# An antibody Fv against a DUF2188 domain-containing protein

The target was a DUF2188 domain-containing protein from Caulobacterales.

Target sequence: MDVEKPTAMQIIVAWRDNKWVVLRNTTEVGAYAYRMHAMDMARTLSAEAQADGLECYMLVREQNGRWEEYPCPKP

Starting Fv: VH: EVQLVQSGAEVKKPGSSVKVSCKASGYTITVLLMHWVRQAPGQGLEWIGEILLKFGLTNYNQKFKDRATLTVDKSTSTAYMELSSLRSEDTAVYYCARQEIRRGSYIQFDIWGQGTLVTVSS VL: DIQMTQSPSSVSASVGDRVTITCKASQGSRLDLAWYQQKPGKSPKLLIYAAGNLYSGVPSRFSDSGSGTDFTLTISSLQPEDFATYFCQQTYLGTNTFGGGTKVEIK

This is the structural model for those sequences.
């Protein structure tokens, strides 16, 4: 079986269990009390994606439970 | 055109489990949120939970959190809903419904599966 | 949790009638409201999303309105194909809640 190299990074910022969790692909990389700190981590991940030449995709789940697709933040 | 095709009707005994499948037909590059909703005979709609198909990230109605398990097989674009410890009041039609996630857009459940009747009887 | 109180539970109406259906939410100005139509033995169909947007293919006789936590679906001139059950839905704090439904029947 072929192992495929990733071509994209998926960033998730989601309100869950009274905190903002941040996922890189399917891996949780942080949990924050405030949205702006989760967005700071998202900027760090976006910089990593840019440095690695990966396409960047971002989804946000707000406190109201809505999911939205966001442009990846500029580092 | 995207369609959601669900597995066939099930008859189950109390205390057992049921696993309903929902296959998204048609190729899509969009991110999909798959919801599960049930409807007991002659009753209204009750939301069970959601799963983000691409990532397997779940969120449940608290009523079902201890009994429902939502999963996805990404290779076949198939979502699953498993409900355990079945009782007669779990008799219902179980629907999957999609919500497409797009930048700057919020459309609720715009495509629904045909429904799967689950009957729980002793 | 959000409670959605939908009224009336049923209404008898004739073709050409104006029909109004209300939903009252127990909470909040951040509600994302949708309306669905369901015919017997069929899956629900999305009519209106995001407070007032008609879904593709939905006739313009369907509209909604509302302020605060009170929402109304209006069918301006009832057609034979509109006899169905209607549900409201909203998302709040990660939970999706449906109203109890309103059956629109032929008088």

Every structure and effect described here came from computational prediction, not from measurement.

## The heavy-chain loops

The first candidate carried heavy-chain L52->T in CDR-H2 (numbering is sequential along each chain). The starting Fv had no reliable placement on the target, so none of its residues had assignable contacts. Modeling suggested that the binder lost affinity. It remained unplaced, leaving only the inference that this site preferred leucine to a smaller, more polar residue.

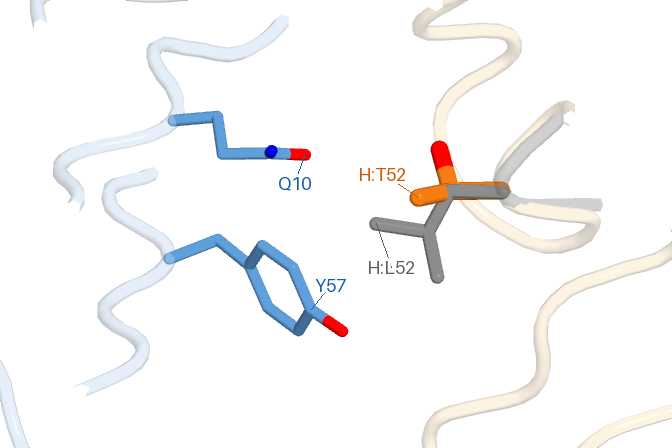
Heavy-chain L52->T is shown with the old side chain in gray, the new one in orange, and target Q10 and Y57 in blue. Only one of the repeated predictions is pictured each time, with dashes for its possible hydrogen bonds; the description keeps to bonds found in a majority of the models.

Under heavy-chain R103->W / light-chain L93->N, in CDR-H3 and CDR-L3, interaction with the target was predicted to be disfavoured. No dependable pose emerged, and the two effects could not be separated.

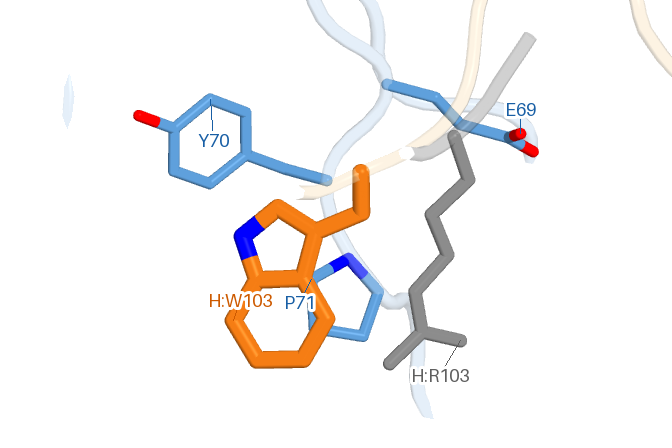
Heavy-chain R103->W is shown with target E69, Y70 and P71.

Heavy-chain Y106->V removed an aromatic ring from CDR-H3. Its computed binding was on par with that of the running best, and its position on the target stayed uncertain.

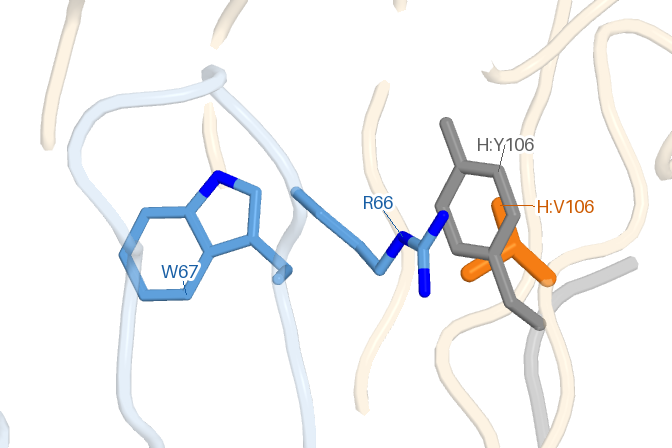
Heavy-chain Y106->V is shown with target R66 and W67.

Where heavy-chain L52->D / light-chain T91->S was made, in CDR-H2 and CDR-L3, predicted affinity slipped. There were no trustworthy contacts to inspect. A second loss with a polar residue at heavy-chain 52 fitted a hydrophobic preference, although the light-chain mutation may have contributed.

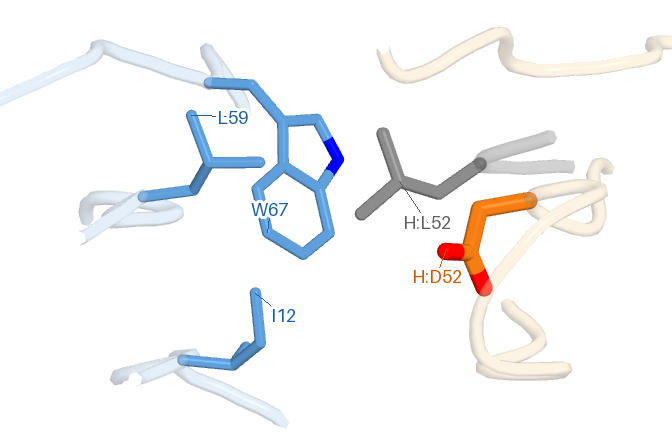
Heavy-chain L52->D is shown with target I12, L59 and W67.

Under heavy-chain V31->S / Y106->E, which made CDR-H1 and CDR-H3 more polar, the interface was expected to become neither stronger nor weaker. The Fv still lacked a settled orientation.

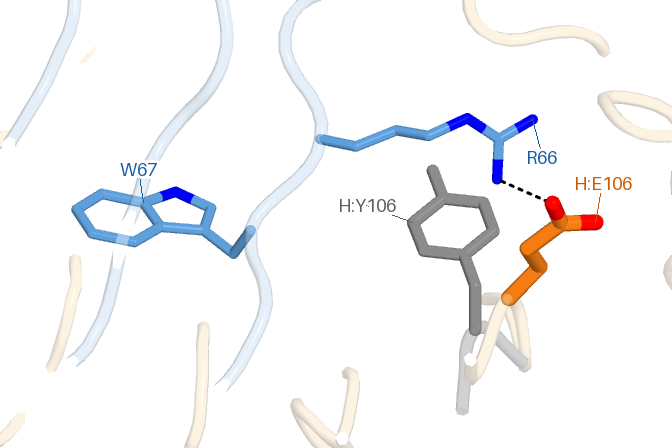
Heavy-chain Y106->E is shown with target R66 and W67.

## CDR-H1 and its companion loops

Heavy-chain V31->R / light-chain L93->N / light-chain G94->E put charged or polar groups at positions with no known partners. Modeling suggested that the binder gained affinity, and this candidate became the running best. In a now defined pose, heavy-chain R31 lay against target E69 and formed a salt bridge with it. Light-chain E94 packed against and hydrogen-bonded to target W15, while light-chain N93 grazed target Q63 and N64. Charge pairing plausibly helped orient the Fv, but no mutation was tested alone.

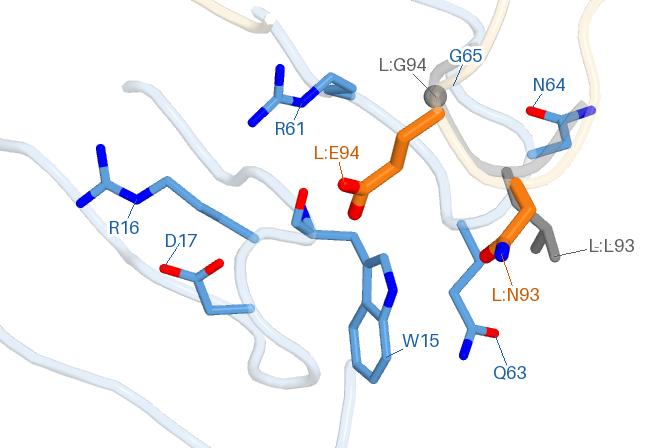
Light-chain L93->N / G94->E is shown with target W15, R61, Q63 and N64.

Heavy-chain R31->Y / L33->Y / L57->I replaced the partner of target E69 and two leucines that rested on target W67. Interaction was predicted to be strongly disfavoured. The defined pose disappeared, perhaps through loss of the salt bridge, disturbed packing around the tryptophan, or both.

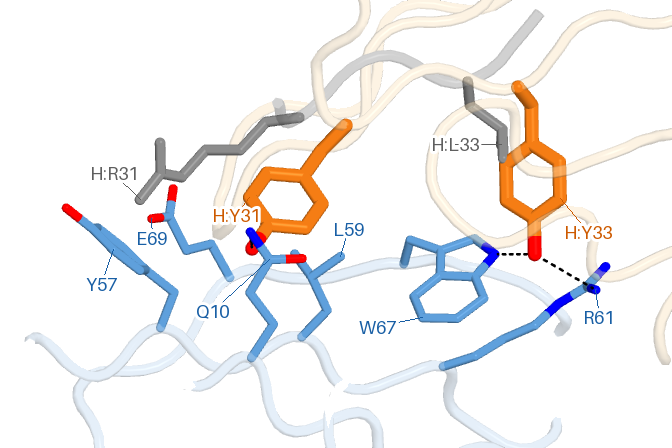
Heavy-chain R31->Y / L33->Y is shown with target Y57, L59, W67 and E69.

Heavy-chain L33->V changed just one of the leucines on target W67. Its computed binding was weaker than that of the running best, and the Fv could no longer be placed reliably. Valine is also hydrophobic, so the loss suggested that leucine's reach and shape mattered.

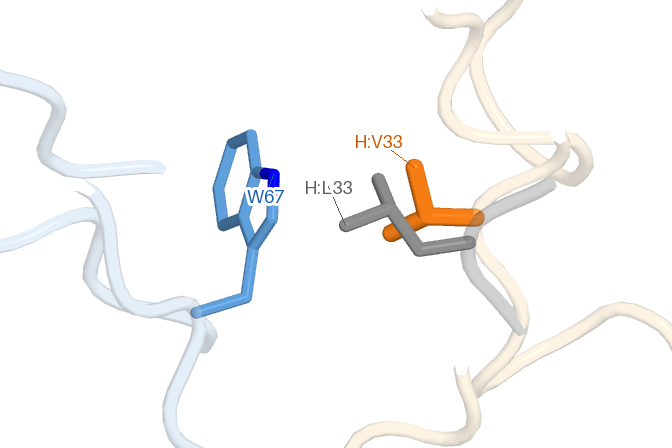
Heavy-chain L33->V is shown with target W67.

## CDR-L3 and target N64 to R66

Heavy-chain K54->S / light-chain T91->L replaced a CDR-H2 lysine with no consistent partner and a threonine lying against target G65. Predicted affinity climbed sharply, and both mutations entered the running best. Heavy-chain S54 hydrogen-bonded to target Q10, and light-chain L91 packed against target R66, which also gained a hydrogen bond from the backbone of light-chain L31. Light-chain E94 left target W15 to lie against G65 and pair backbones with N64. The short polar group, the added hydrophobic surface and the reseated loop could each have helped.

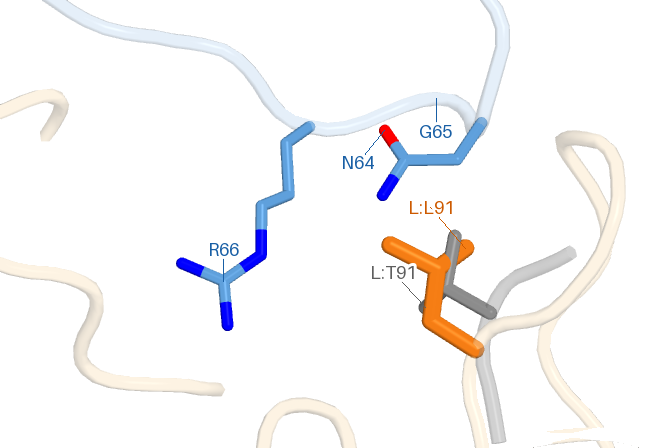
Light-chain T91->L is shown with target N64, G65 and R66.

Light-chain L91->Y enlarged the residue resting on target R66. The modelled interface became much weaker. The tyrosine contacted target G65 and hydrogen-bonded to the backbone there and at N64. However, heavy-chain E50 lost its bonds to target R61 and W67, and heavy-chain R102 lost its backbone pairing with target E69. The ring probably shifted the Fv, gaining local bonds at the heavy chain's expense.

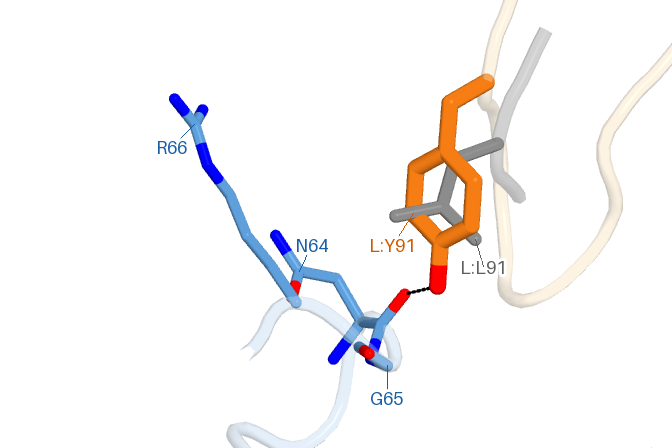
Light-chain L91->Y is shown with target N64, G65 and R66.

Light-chain Y92->F removed the hydroxyl from a residue that only brushed target N64. Modeling suggested that the binder retained its affinity. Phenylalanine made the same marginal contact, so the hydroxyl appeared dispensable, though the running best kept tyrosine.

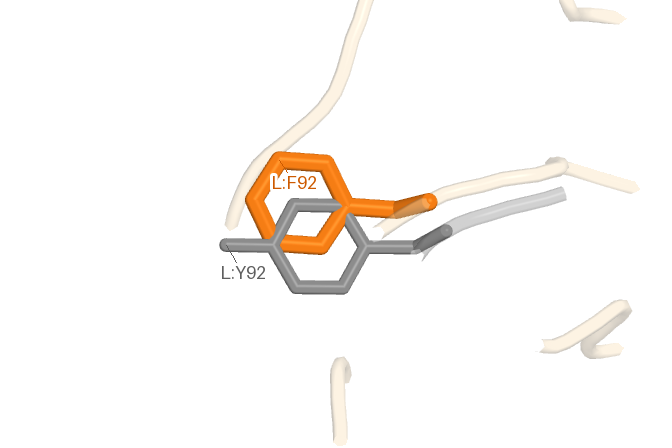
Light-chain Y92->F is shown with no target residue near enough to draw.

Light-chain D32->Y / E94->W replaced a CDR-L1 aspartate salt-bridged to target R66 and the glutamate beside target N64 and G65. Interaction was predicted to be essentially unaffected, and neither mutation was kept. The tyrosine packed against target R66 and hydrogen-bonded to N64. The tryptophan preserved the backbone pairing and spread over target W15, R61, N64 and G65. Heavy-chain hydrogen bonds were both gained and lost, so the broader packing may simply have offset what was given up.

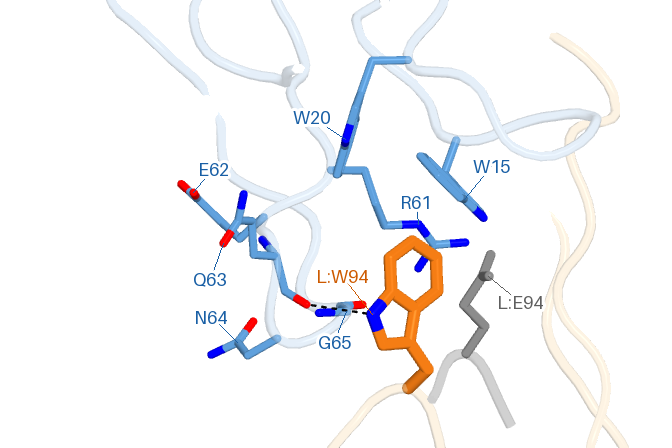
Light-chain E94->W is shown with target W15, R61, Q63, N64 and G65.

Heavy-chain S54->Q / Y106->D altered the serine bonded to target Q10 and the tyrosine lying on target R66. Computed binding was far weaker than that of the running best. The aspartate formed a salt bridge with target R66, but the glutamine scarcely met target Q10, and heavy-chain R102 and R103 lost bonds to target E69. The new charge pair apparently could not repay these losses. Neither mutation could be singled out, since the earlier tolerance at heavy-chain 106 belonged to an Fv without a defined pose.

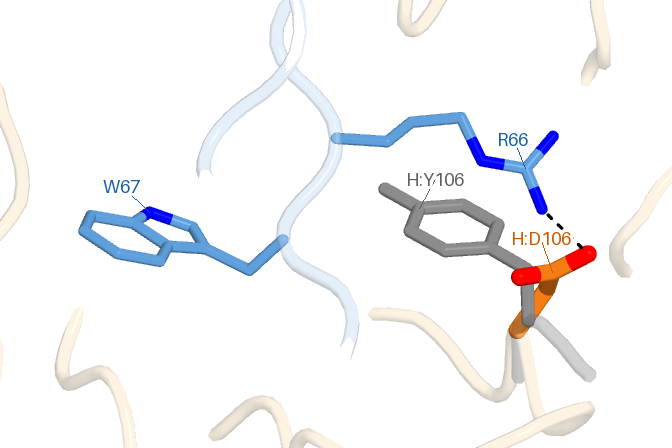
Heavy-chain Y106->D is shown with target R66 and W67.

Light-chain E94->S shortened the residue that lay against target G65 and paired backbones with target N64. Predicted affinity was preserved, and the running best stayed as it was. Serine kept only the backbone hydrogen bond, as a short side chain might. Glutamate, tryptophan and serine all supported that bond, suggesting that the main chain mattered most here.

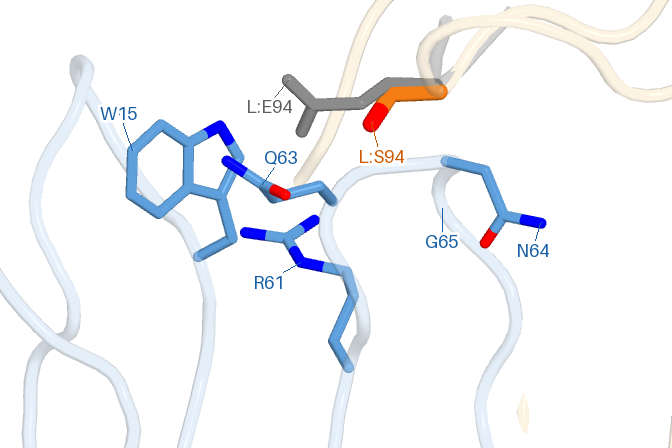
Light-chain E94->S is shown with target R61, N64 and G65.

## CDR-H2 and CDR-H3

Heavy-chain F55->A removed a CDR-H2 ring that packed against target I12, N25 and T26. The modelled interface became much stronger, and this candidate became the running best. Alanine touched only target T26, but the backbone of heavy-chain T58 gained a hydrogen bond to target R16, and heavy-chain N59 gained one to target R61. Some light-chain contacts with target G65 and R66 were lost. Despite its packing, the ring had probably kept CDR-H2 from seating well.

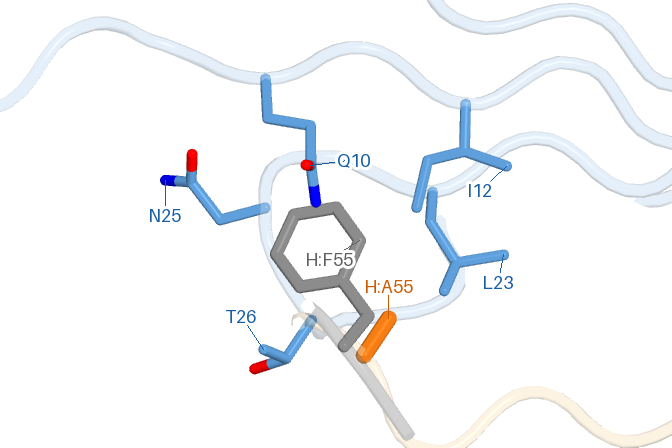
Heavy-chain F55->A is shown with target I12, L23, N25 and T26.

Heavy-chain L33->H / heavy-chain N59->R / light-chain L31->T changed residues that, respectively, rested on target W67, hydrogen-bonded to R61 and skimmed R66. Modeling suggested a large loss of affinity. Histidine packed against and hydrogen-bonded to target W67, and threonine remained peripheral. Arginine touched target R61 without the hydrogen bond, while light-chain E94 lost its salt bridge to that residue and heavy-chain T58 lost its bond to target R16. Repulsion between arginines was one possible cause, and a polar ring in place of heavy-chain L33 was another.

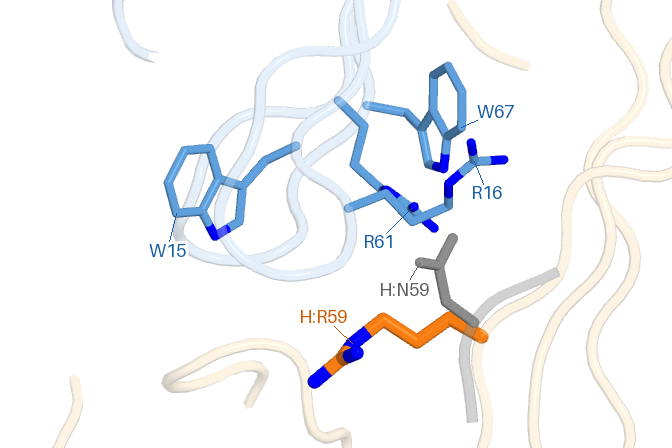
Heavy-chain N59->R is shown with target W15, R16, R61 and W67.

Heavy-chain G104->A added a methyl group where CDR-H3 just reached target E68. Interaction was predicted to be about the same, and glycine was retained. The alanine backbone hydrogen-bonded to target E68, with no evident net benefit.

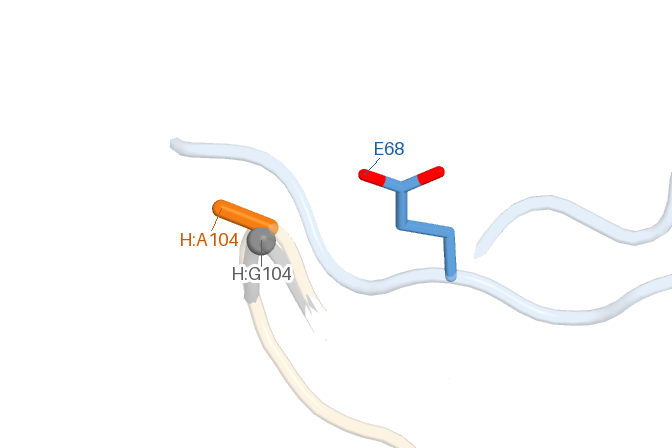
Heavy-chain G104->A is shown with target E68.

Heavy-chain R102->K changed a residue whose backbone paired with that of target E69. Its computed binding was on par with that of the running best, which was kept. Lysine made only glancing contact, and heavy-chain R31 no longer packed against target E69. The contacts did not explain why these losses cost so little.

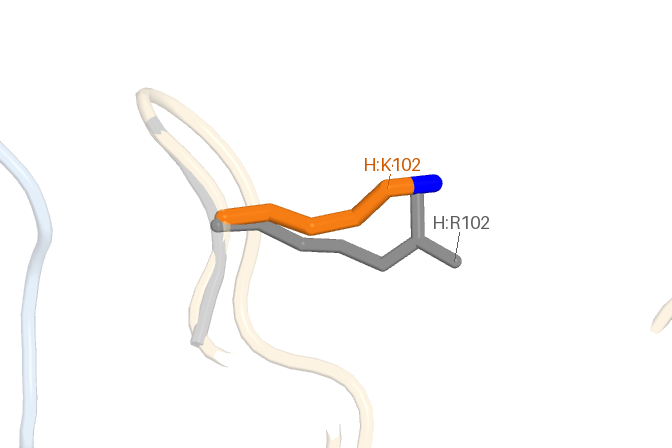
Heavy-chain R102->K is shown with no target residue near enough to draw.

## The interface as a whole

The best design overall carried heavy-chain V31->R / K54->S / F55->A and light-chain T91->L / L93->N / G94->E. It was predicted to bind far better than the starting Fv.

Its sequence: VH: EVQLVQSGAEVKKPGSSVKVSCKASGYTITRLLMHWVRQAPGQGLEWIGEILLSAGLTNYNQKFKDRATLTVDKSTSTAYMELSSLRSEDTAVYYCARQEIRRGSYIQFDIWGQGTLVTVSS VL: DIQMTQSPSSVSASVGDRVTITCKASQGSRLDLAWYQQKPGKSPKLLIYAAGNLYSGVPSRFSDSGSGTDFTLTISSLQPEDFATYFCQQLYNETNTFGGGTKVEIK

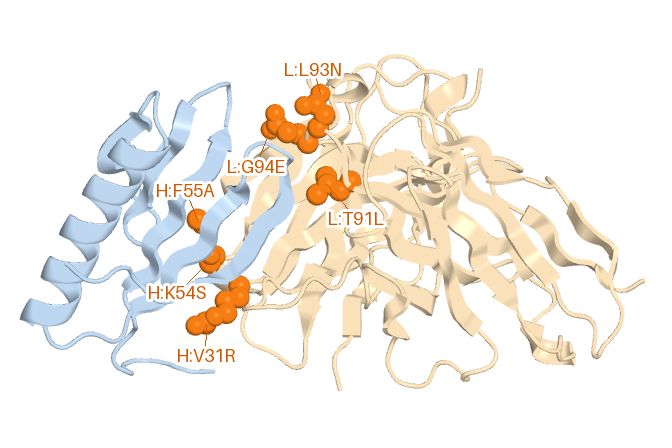
The whole complex is shown with the target in pale blue, the binder in pale orange, and side chains that differ from the start as orange spheres.

The predictions favoured an aliphatic core over target I12, L59 and W67, supplied by heavy-chain L33, L52, L57 and I101. Complementary charges surrounded it: heavy-chain R31 and R103 met target E69, heavy-chain E50 and light-chain E94 met target R61, and light-chain D32 met target R66. Light-chain L91 and heavy-chain Y106 also packed against target R66. In CDR-H2, the favoured arrangement was a short hydrogen-bonding residue at 54, a small one at 55 and a neutral polar one at 59.

Light-chain 92 and 94 and heavy-chain 102 and 104 tolerated the substitutions tried. Single mutations argued against valine at heavy-chain 33, threonine at heavy-chain 52, and aromatic bulk at heavy-chain 55 or light-chain 91. Less directly, the predictions discouraged positive charge beside target R61, and any new contact gained by loosening the heavy chain's hold on target R61, W67 and E69.